# Editing a nanobody against a bacterial VRR-NUC domain-containing protein

Target sequence: MTPEGKVKKQVKKILDDIGAYHFSPMTAGFGRSGVPDIIACVKGKFIGIECKAGKNEPTLLQKHNMKLINQSGGLSIVVNESNIEALLTLVKEI

Starting nanobody: EVQLVESGGGVVQPGGSLRLSCVASRIDISPDVMAWYRQTPGNQRDWLATILVSGRSFYADSVKGRFTVSRDNAKNTVYLQMNSLRPEDTALYYCRDDVDNYWGQGTLVTVSS

Backbone model:
């Protein structure tokens, strides 16, 4: 399992533990590119979660999608090993 | 070039307060989620607080009730109000744009007895 795959598994466990609806978007060449790794609905809020390992960064297209999510009233967050607590806190308190 | 510049760090006694500022240039932070982190020597940066585009904020348990993050988009600035400071709060404090992944250079906070 890749380092980013481990982060993604941790994120999915957090979402499962709170009973949130979530899925991993798949591109088939016709959909929007650079969408978050995980889309979740938490207490009615649309949340896009980008999973990264270490110091890896979102691509320019991923950053663009995150800003669109934020501007639309949703929430986007980049999660790595150093900020899992941020995600836990957000899903608990949102 | 995009810059995040933290300021307001310094030396303070335990129980004291400091207000940190993070001024962004050449980037508009108003559509971005912003966060504060801190780092002690030899350790990774620890997440402290996140402020959403809406202004809603979230905190790590270690600082909840003592620290308050706020934003002033007209000034392109994020603040961290730190109250009831403890020696373990001694660290280099960083502002981060969580969307565009920019970091400041940090501002040093020393809490000494």
């Amino acid at each position: 399992m890749t380092p980013e795959g481990k982060v993604k598994k941790q994120v999915k466990k957090i979402l499962d533990d709170i009973g949130a609806y979530h899925f991993s978007p798949m591109t088939a060449g016709f959909g929007r590119s650079g969408v978050p790794d995980i889309i979740a609905c938490v207490k009615g809020k649309f949340i896009g979660i980008e999973c990264k390992a270490g110091k890896n960064e979102p691509t320019l297209l991923q950053k663009h999608n995150m800003k669109l999510i934020n501007q639309s009233g949703g929430l986007s967050i980049v999660v790595n090993e150093s900020n899992i607590e941020a995600l836990l806190t957000l899903v608990k308190e949102i | 070039e995009v810059q995040l510049v933290e300021s307001g760090g310094g030396v303070v006694q335990p129980g004291g307060s400091l207000r940190l500022s993070c001024v962004a240039s050449r980037i508009d932070i108003s559509p971005d989620v912003m966060a504060w982190y801190r780092q002690t020597p030899g350790n990774q940066r620890d997440w402290l607080a996140t402020i959403l585009v809406s202004g809603r904020s979230f905190y790590a348990d270690s600082v909840k009730g003592r620290f308050t993050v706020s934003r002033d988009n007209a000034k392109n600035t994020v603040y961290l109000q730190m109250n009831s400071l403890r020696p373990e709060d001694t660290a280099l404090y960083y502002c981060r744009d969580d969307v565009d992944n920019y970091w400041g250079q940090g501002t040093l906070v020393t809490v000494s007895s």

The site on this VRR-NUC domain-containing protein includes a helical stretch from K63 to Q71, strand residues L75 to V78, a second helical stretch from E85 to E93, and nearby loops. Each chain is numbered sequentially, without an antibody numbering scheme. All structures and binding outcomes here are computed rather than measured.

At the start, the binder's CDR1 and CDR3 meet the target's K63–Q71 stretch. CDR2 reaches target N70, L75 and, together with the framework, the second stretch. Each step edits the incumbent, the best design so far, and is compared with it. Edits always name binder residues.

## Step 1: D98L + N101G

Q: Is the D98L + N101G variant predicted to gain or lose affinity?

A: It is predicted to lose a great deal. In the incumbent's CDR3, D98 grazes target V78, while N101 lies against target E57 and hydrogen-bonds to it. Glycine cannot supply that side-chain bond, but the variant has no reliable pose, and neither edit can be singled out.

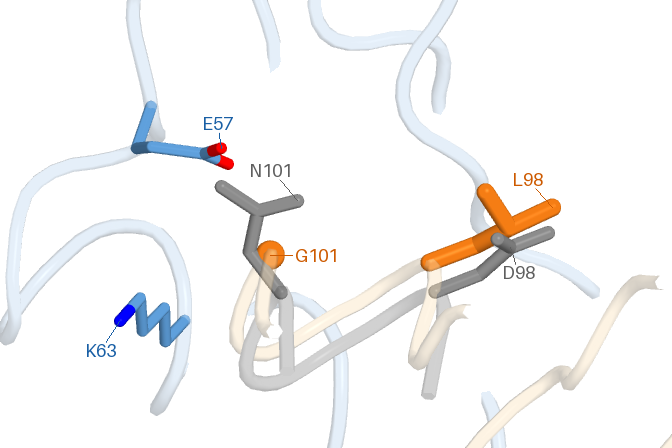
D98L + N101G near target E57 and K63, with old side chains gray, new ones orange and target residues blue. Each close-up shows one of several predicted models, with close polar atoms joined by dashes; the text follows the consensus of the predictions, so the two can differ.

## Step 2: P31N + L52G

Q: Would P31N + L52G hurt how this binder sticks to the target?

A: Yes, it is predicted to hurt. P31 in CDR1 rests on target Q71, and L52 in CDR2 on target L75. The edits remove nonpolar surface and add backbone freedom, either of which might explain why the variant cannot be placed with confidence.

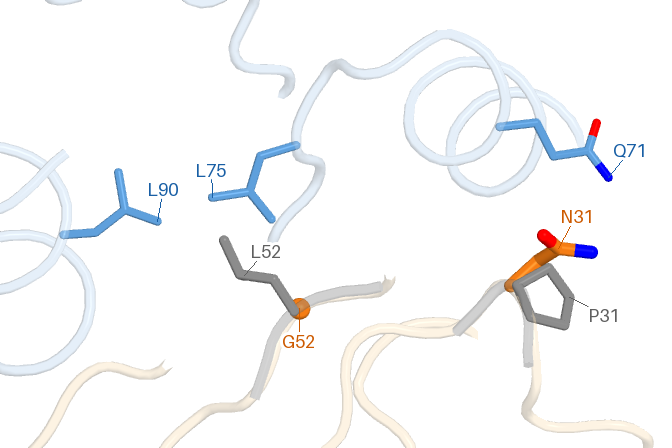
P31N + L52G with target Q71, L75 and L90.

## Step 3: D98G + V99E

Q: Does D98G + V99E make a better or a worse binder?

A: A worse one, by prediction, with no dependable pose. D98 only brushes target V78, but its CDR3 neighbor V99 sits against target M66 and K67. A carboxylate may suit that partly nonpolar surface poorly, though the glycine could also unsettle the loop.

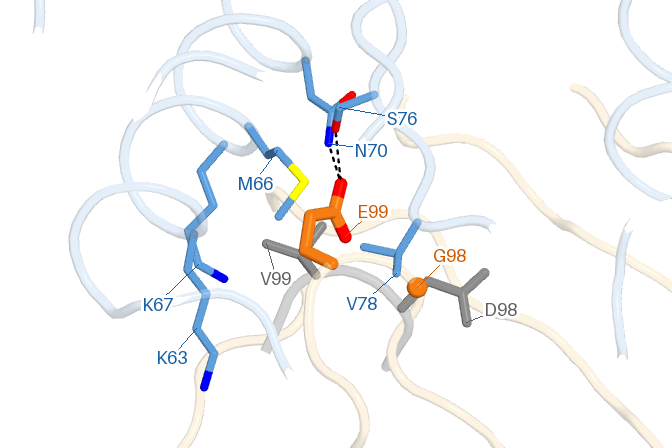
D98G + V99E with target M66, K67 and V78.

## Step 4: Y59R

Q: Relative to the incumbent, would Y59R be expected to raise or lower binding?

A: Neither; predicted binding stays about the same. Tyrosine and arginine alike only skim target T89, so this CDR2 position appears peripheral. Framework Y37 gains a hydrogen bond to target N83 without evident benefit. The starting design remains the incumbent.

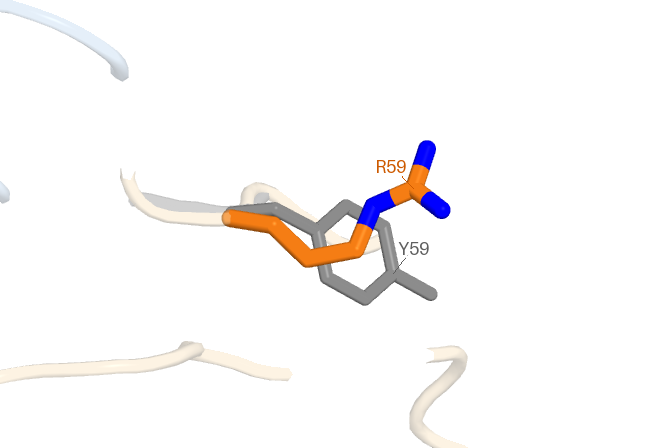
Y59R, with no target residue close enough to be drawn.

## Step 5: D32H

Q: Would you expect D32H to help this binder engage the target?

A: No, predicted engagement seems unaffected. D32 in CDR1 forms a salt bridge with target K67, which histidine hardly reaches. Binder P31 and V53 also lose their packing on target Q71 and N70, while binder Y37 bonds to target N83. The salt bridge appears dispensable here, but the edit is not kept.

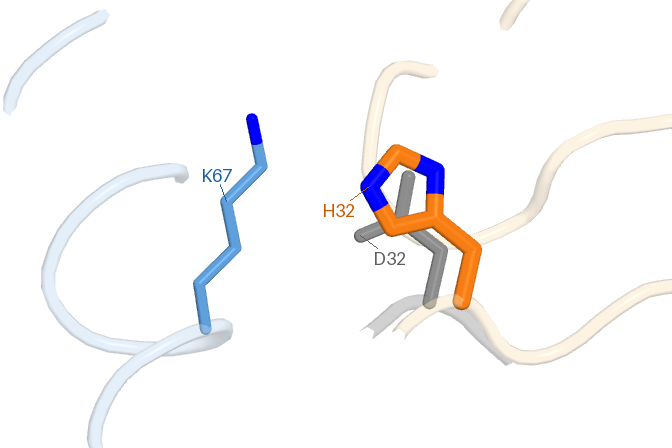
D32H beside target K67.

## Step 6: P31L + V99F

Q: Is the P31L + V99F variant predicted to gain or lose affinity?

A: It gains predicted affinity and becomes the incumbent. Binder L31 keeps proline's contact with target Q71 and adds K67. Binder F99 retains target M66 and K67, extends to K63 and V78, and makes a backbone hydrogen bond to K63. Larger nonpolar side chains plausibly cover more of this surface, including the lysines' hydrocarbon stems, though this step cannot divide the credit.

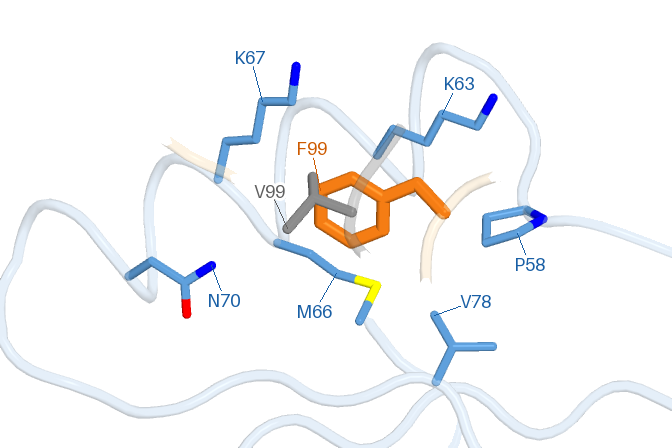
V99F among target K63, M66, K67 and V78.

## Step 7: L31P + D98L

Q: Would L31P + D98L hurt how this binder sticks to the target?

A: Yes, it is predicted to hurt badly. The incumbent's L31 covers target K67 and Q71, and its D98 now nestles against target V78. With both replaced, no trustworthy pose emerges, so contacts cannot show which loss matters.

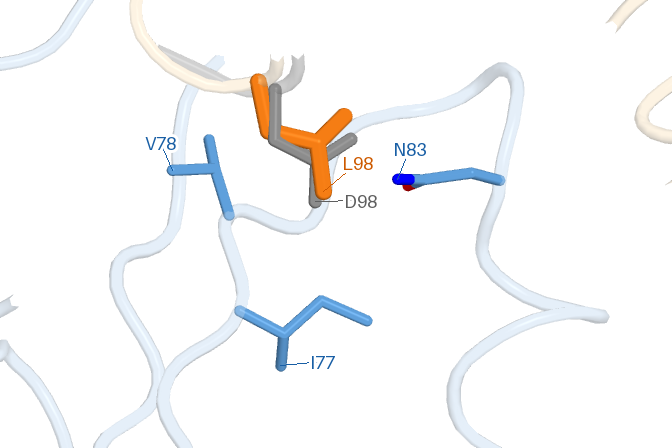
D98L near target I77, V78 and N83, with the variant laid onto the earlier design's pose.

## Step 8: F58I + F99Y + D100Y

Q: Does F58I + F99Y + D100Y make a better or a worse binder?

A: Neither; the prediction is comparable, and the incumbent stays. In CDR2, I58 keeps target T89 and L90 but exchanges E93 for A86. In CDR3, Y99 reproduces phenylalanine's contacts. Binder Y100 gives up a salt bridge with target K63 but also removes a negative charge near target E57. These effects may be small or may cancel.

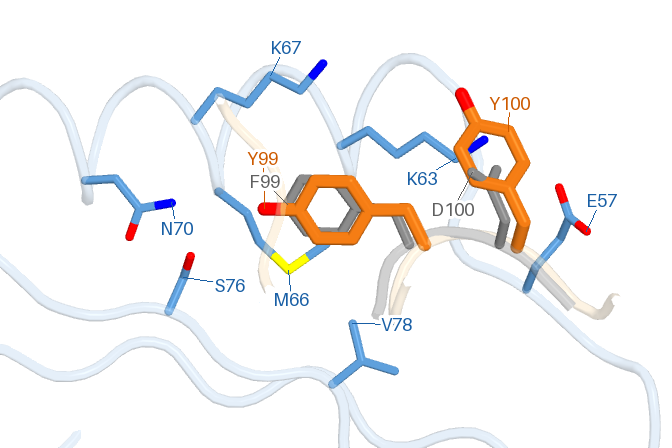
F99Y + D100Y with target E57, K63, M66 and K67.

## Step 9: V53A + Y59F

Q: Relative to the incumbent, would V53A + Y59F be expected to raise or lower binding?

A: Raise it, most likely, and both CDR2 edits are carried forward. A53 still meets target N70, and F59 remains at the fringe of target T89. Binder L31 gains a backbone hydrogen bond to target N70, while binder F99 loses hold of target K63. The smaller alanine may let CDR1 settle closer, but neither edit is tested alone.

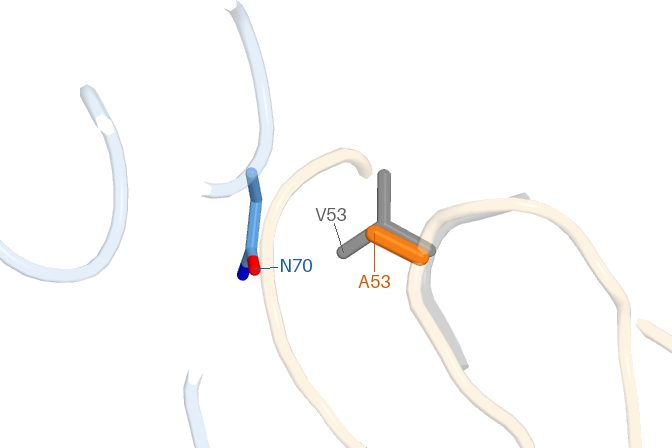
V53A beside target N70.

## Step 10: D98L

Q: Would you expect D98L to help this binder engage the target?

A: No, it is predicted to hinder engagement severely. Binder D98 makes only glancing contact with target I77, V78 and N83. Leucine looks suited to the nonpolar strand residues, yet the variant has no credible pose. Those light contacts do not explain so large a loss in this design, which carries L31 and F99.

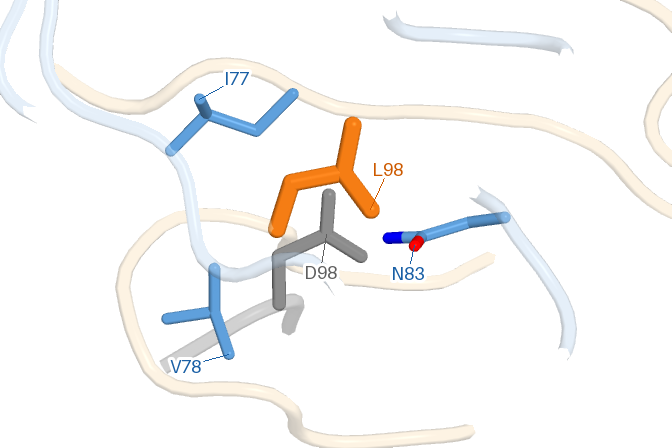
D98L near target I77, V78 and N83.

## Step 11: L31P + F99V

Q: Is the L31P + F99V variant predicted to gain or lose affinity?

A: It loses heavily in predicted affinity. Binder position 31 goes from covering target K67 and Q71 and bonding to N70 to merely brushing N70. Binder V99 keeps target K67 but lets go of M66 and V78, and binder D100 loses its salt bridge with target K63. The smaller side chains apparently loosen the grip on this helix.

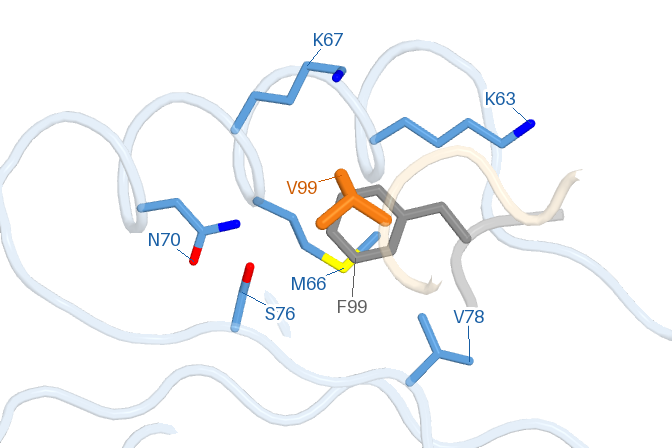
F99V with target K63, M66, K67 and V78.

## Step 12: D32E + F59L

Q: Would D32E + F59L hurt how this binder sticks to the target?

A: Yes, it is predicted to hurt. Binder E32 preserves the salt bridge with target K67, and binder L59 is as marginal to target T89 as phenylalanine. Framework D61 gains a backbone hydrogen bond to target E85 but brings like charges together. The contacts offer no clear cause.

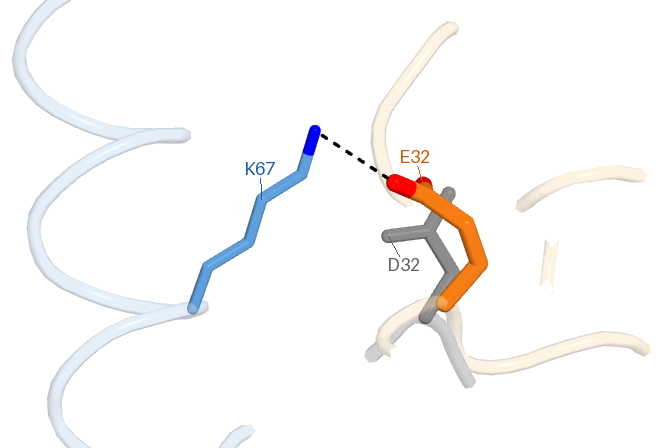
D32E beside target K67.

## Step 13: D98L + N101T

Q: Does D98L + N101T make a better or a worse binder?

A: A much worse one, by prediction, and its pose is uncertain. The incumbent's N101 leans on target K55 and hydrogen-bonds to its backbone, which the shorter threonine might not reach. However, D98L alone causes a large predicted loss in this same incumbent, so the effect of N101T is unknown.

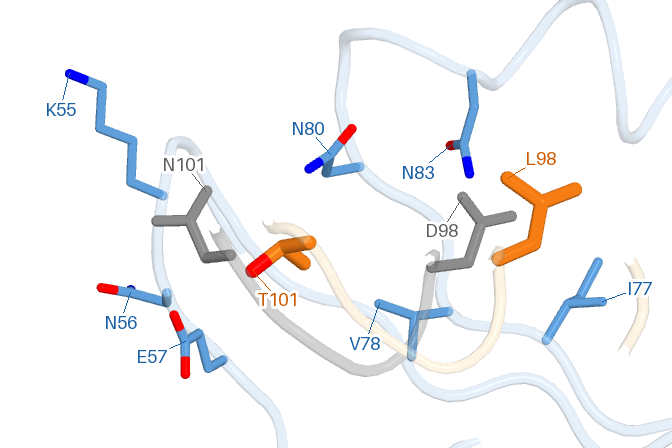
D98L + N101T with target K55, E57, I77 and V78.

## Step 14: F99V

Q: Relative to the incumbent, would F99V be expected to raise or lower binding?

A: Lower it, most likely. Valine holds target M66 and K67 but falls short of V78. Binder L31 also slips off target K67, and binder A53 off target N70. With aspartate at binder position 98, the ring's reach toward the strand seems valuable.

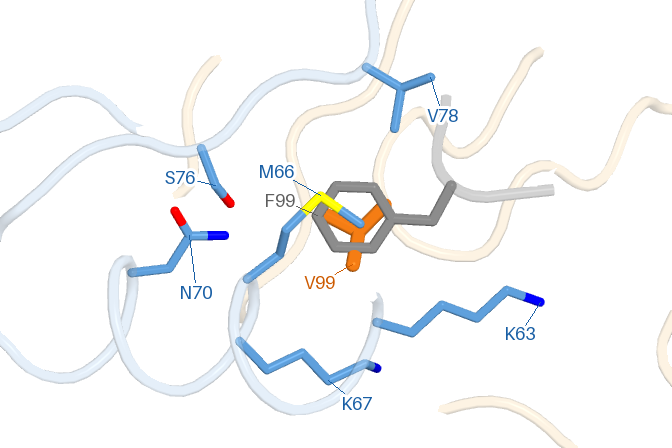
F99V among target M66, K67, N70 and V78.

## Step 15: L31P

Q: Would you expect L31P to help this binder engage the target?

A: No, it should hinder engagement, according to the prediction. Proline keeps the packing on target K67 and the backbone hydrogen bond to N70, but loses Q71. Binder D61 also approaches the like-charged target E85. Leucine's longer reach probably helps in this design.

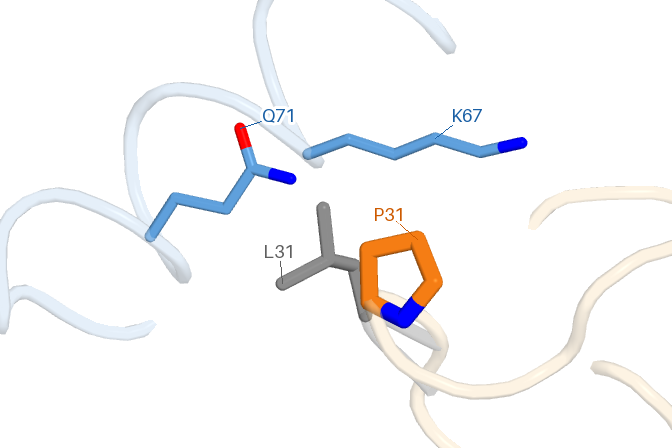
L31P beside target K67 and Q71.

## Step 16: L31P + D98L + F99V

Q: Is the L31P + D98L + F99V variant predicted to gain or lose affinity?

A: It gains predicted affinity and becomes the incumbent, although each edit alone is unfavorable. Binder L98 lies against target I77 and forms a backbone-to-backbone hydrogen bond with V78. Binder V99 covers target K63, M66 and K67, while P31 retains all of leucine's contacts. Binder V33 also joins the packing on target I77.

Only D98L separates this variant from step 11, so leucine is decisive in this setting. Perhaps it can seat against the strand only when F99 no longer occupies the space by target V78. Step 1 also pairs L98 with V99 and fares poorly, but it carries G101 and lacks A53 and F59, so valine alone is not sufficient.

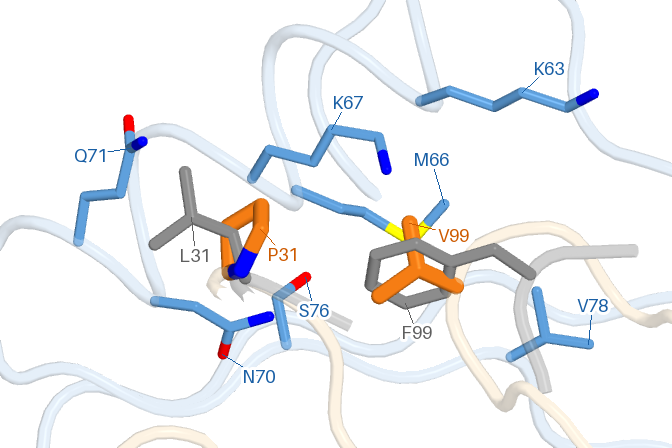
L31P + F99V with target K63, M66, K67 and Q71.

## Step 17: D100S

Q: Would D100S hurt how this binder sticks to the target?

A: No, it is predicted to help, and it is kept. Binder D100 forms salt bridges with target K63 and K67, whereas serine only grazes E57, P58 and K63. Elsewhere, binder D28 gains a backbone hydrogen bond to target K67, and binder Y37 settles on target S82. A small neutral residue may let the loops seat better, and exposed salt bridges often contribute little because water competes for the charges.

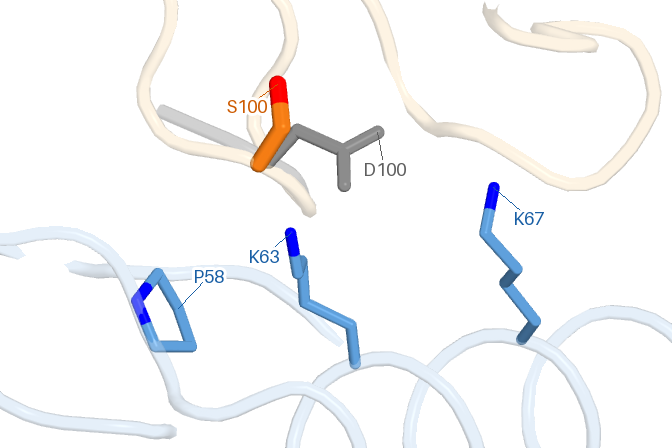
D100S near target P58, K63 and K67.

## Step 18: L52Y + R56E

Q: Does L52Y + R56E make a better or a worse binder?

A: A far worse one, by prediction, with no convincing pose. In CDR2, L52 sits on target L75, while R56 rests on target I94 and hydrogen-bonds to the backbone of E93. Tyrosine may be too bulky, and glutamate cannot donate that bond and brings negative charge near target E93. Either edit could be responsible.

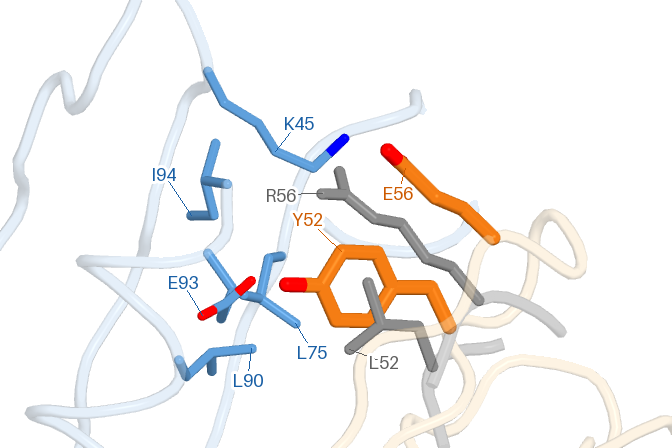
L52Y + R56E with target L75, L90, E93 and I94.

## The resulting design

The best design overall comes from step 17: EVQLVESGGGVVQPGGSLRLSCVASRIDISPDVMAWYRQTPGNQRDWLATILASGRSFFADSVKGRFTVSRDNAKNTVYLQMNSLRPEDTALYYCRDLVSNYWGQGTLVTVSS

It differs from the start by V53A + Y59F + D98L + D100S. Its predicted binding is far better, and its interface is modelled with confidence.

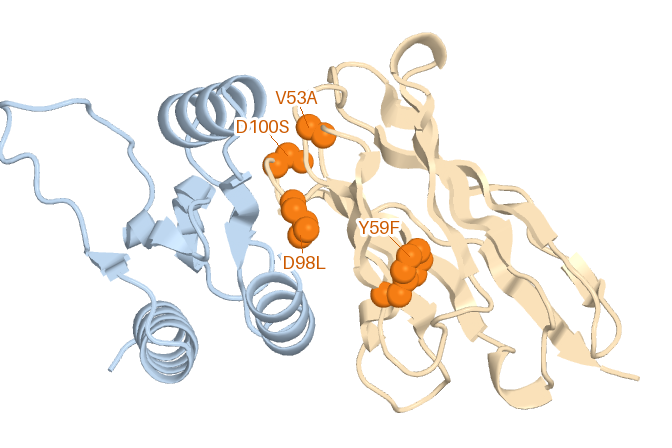
The whole final complex, with the target pale blue, the binder pale orange and side chains that differ from the start as orange spheres.

## What this target wants

The predictions favor nonpolar cover for the target's K63–Q71 helix and neighboring strand. With D98, the binder does better with larger residues, L31 and F99. The best arrangement instead combines P31 and V99 with L98, which meets target I77 and pairs its backbone with V78. These positions should be chosen together: every variant combining L98 with F99 fares very poorly.

The favored design also keeps binder L52 on target L75, R56 at target E93 and I94, and W47 and F58 along the second helical stretch. In CDR3, R96, N101 and Y102 hydrogen-bond to target loops. None of these is tested alone, but paired edits that replace L52, R56 or N101 all lower predicted binding, so such changes are best avoided, as is D98G + V99E.

Finally, the predictions favor small, neutral serine over aspartate at binder position 100, and A53 together with F59. Salt bridges to the target's lysines are a poor guide: removing the one at binder position 32 changes little, and giving up those at position 100 accompanies better predicted binding.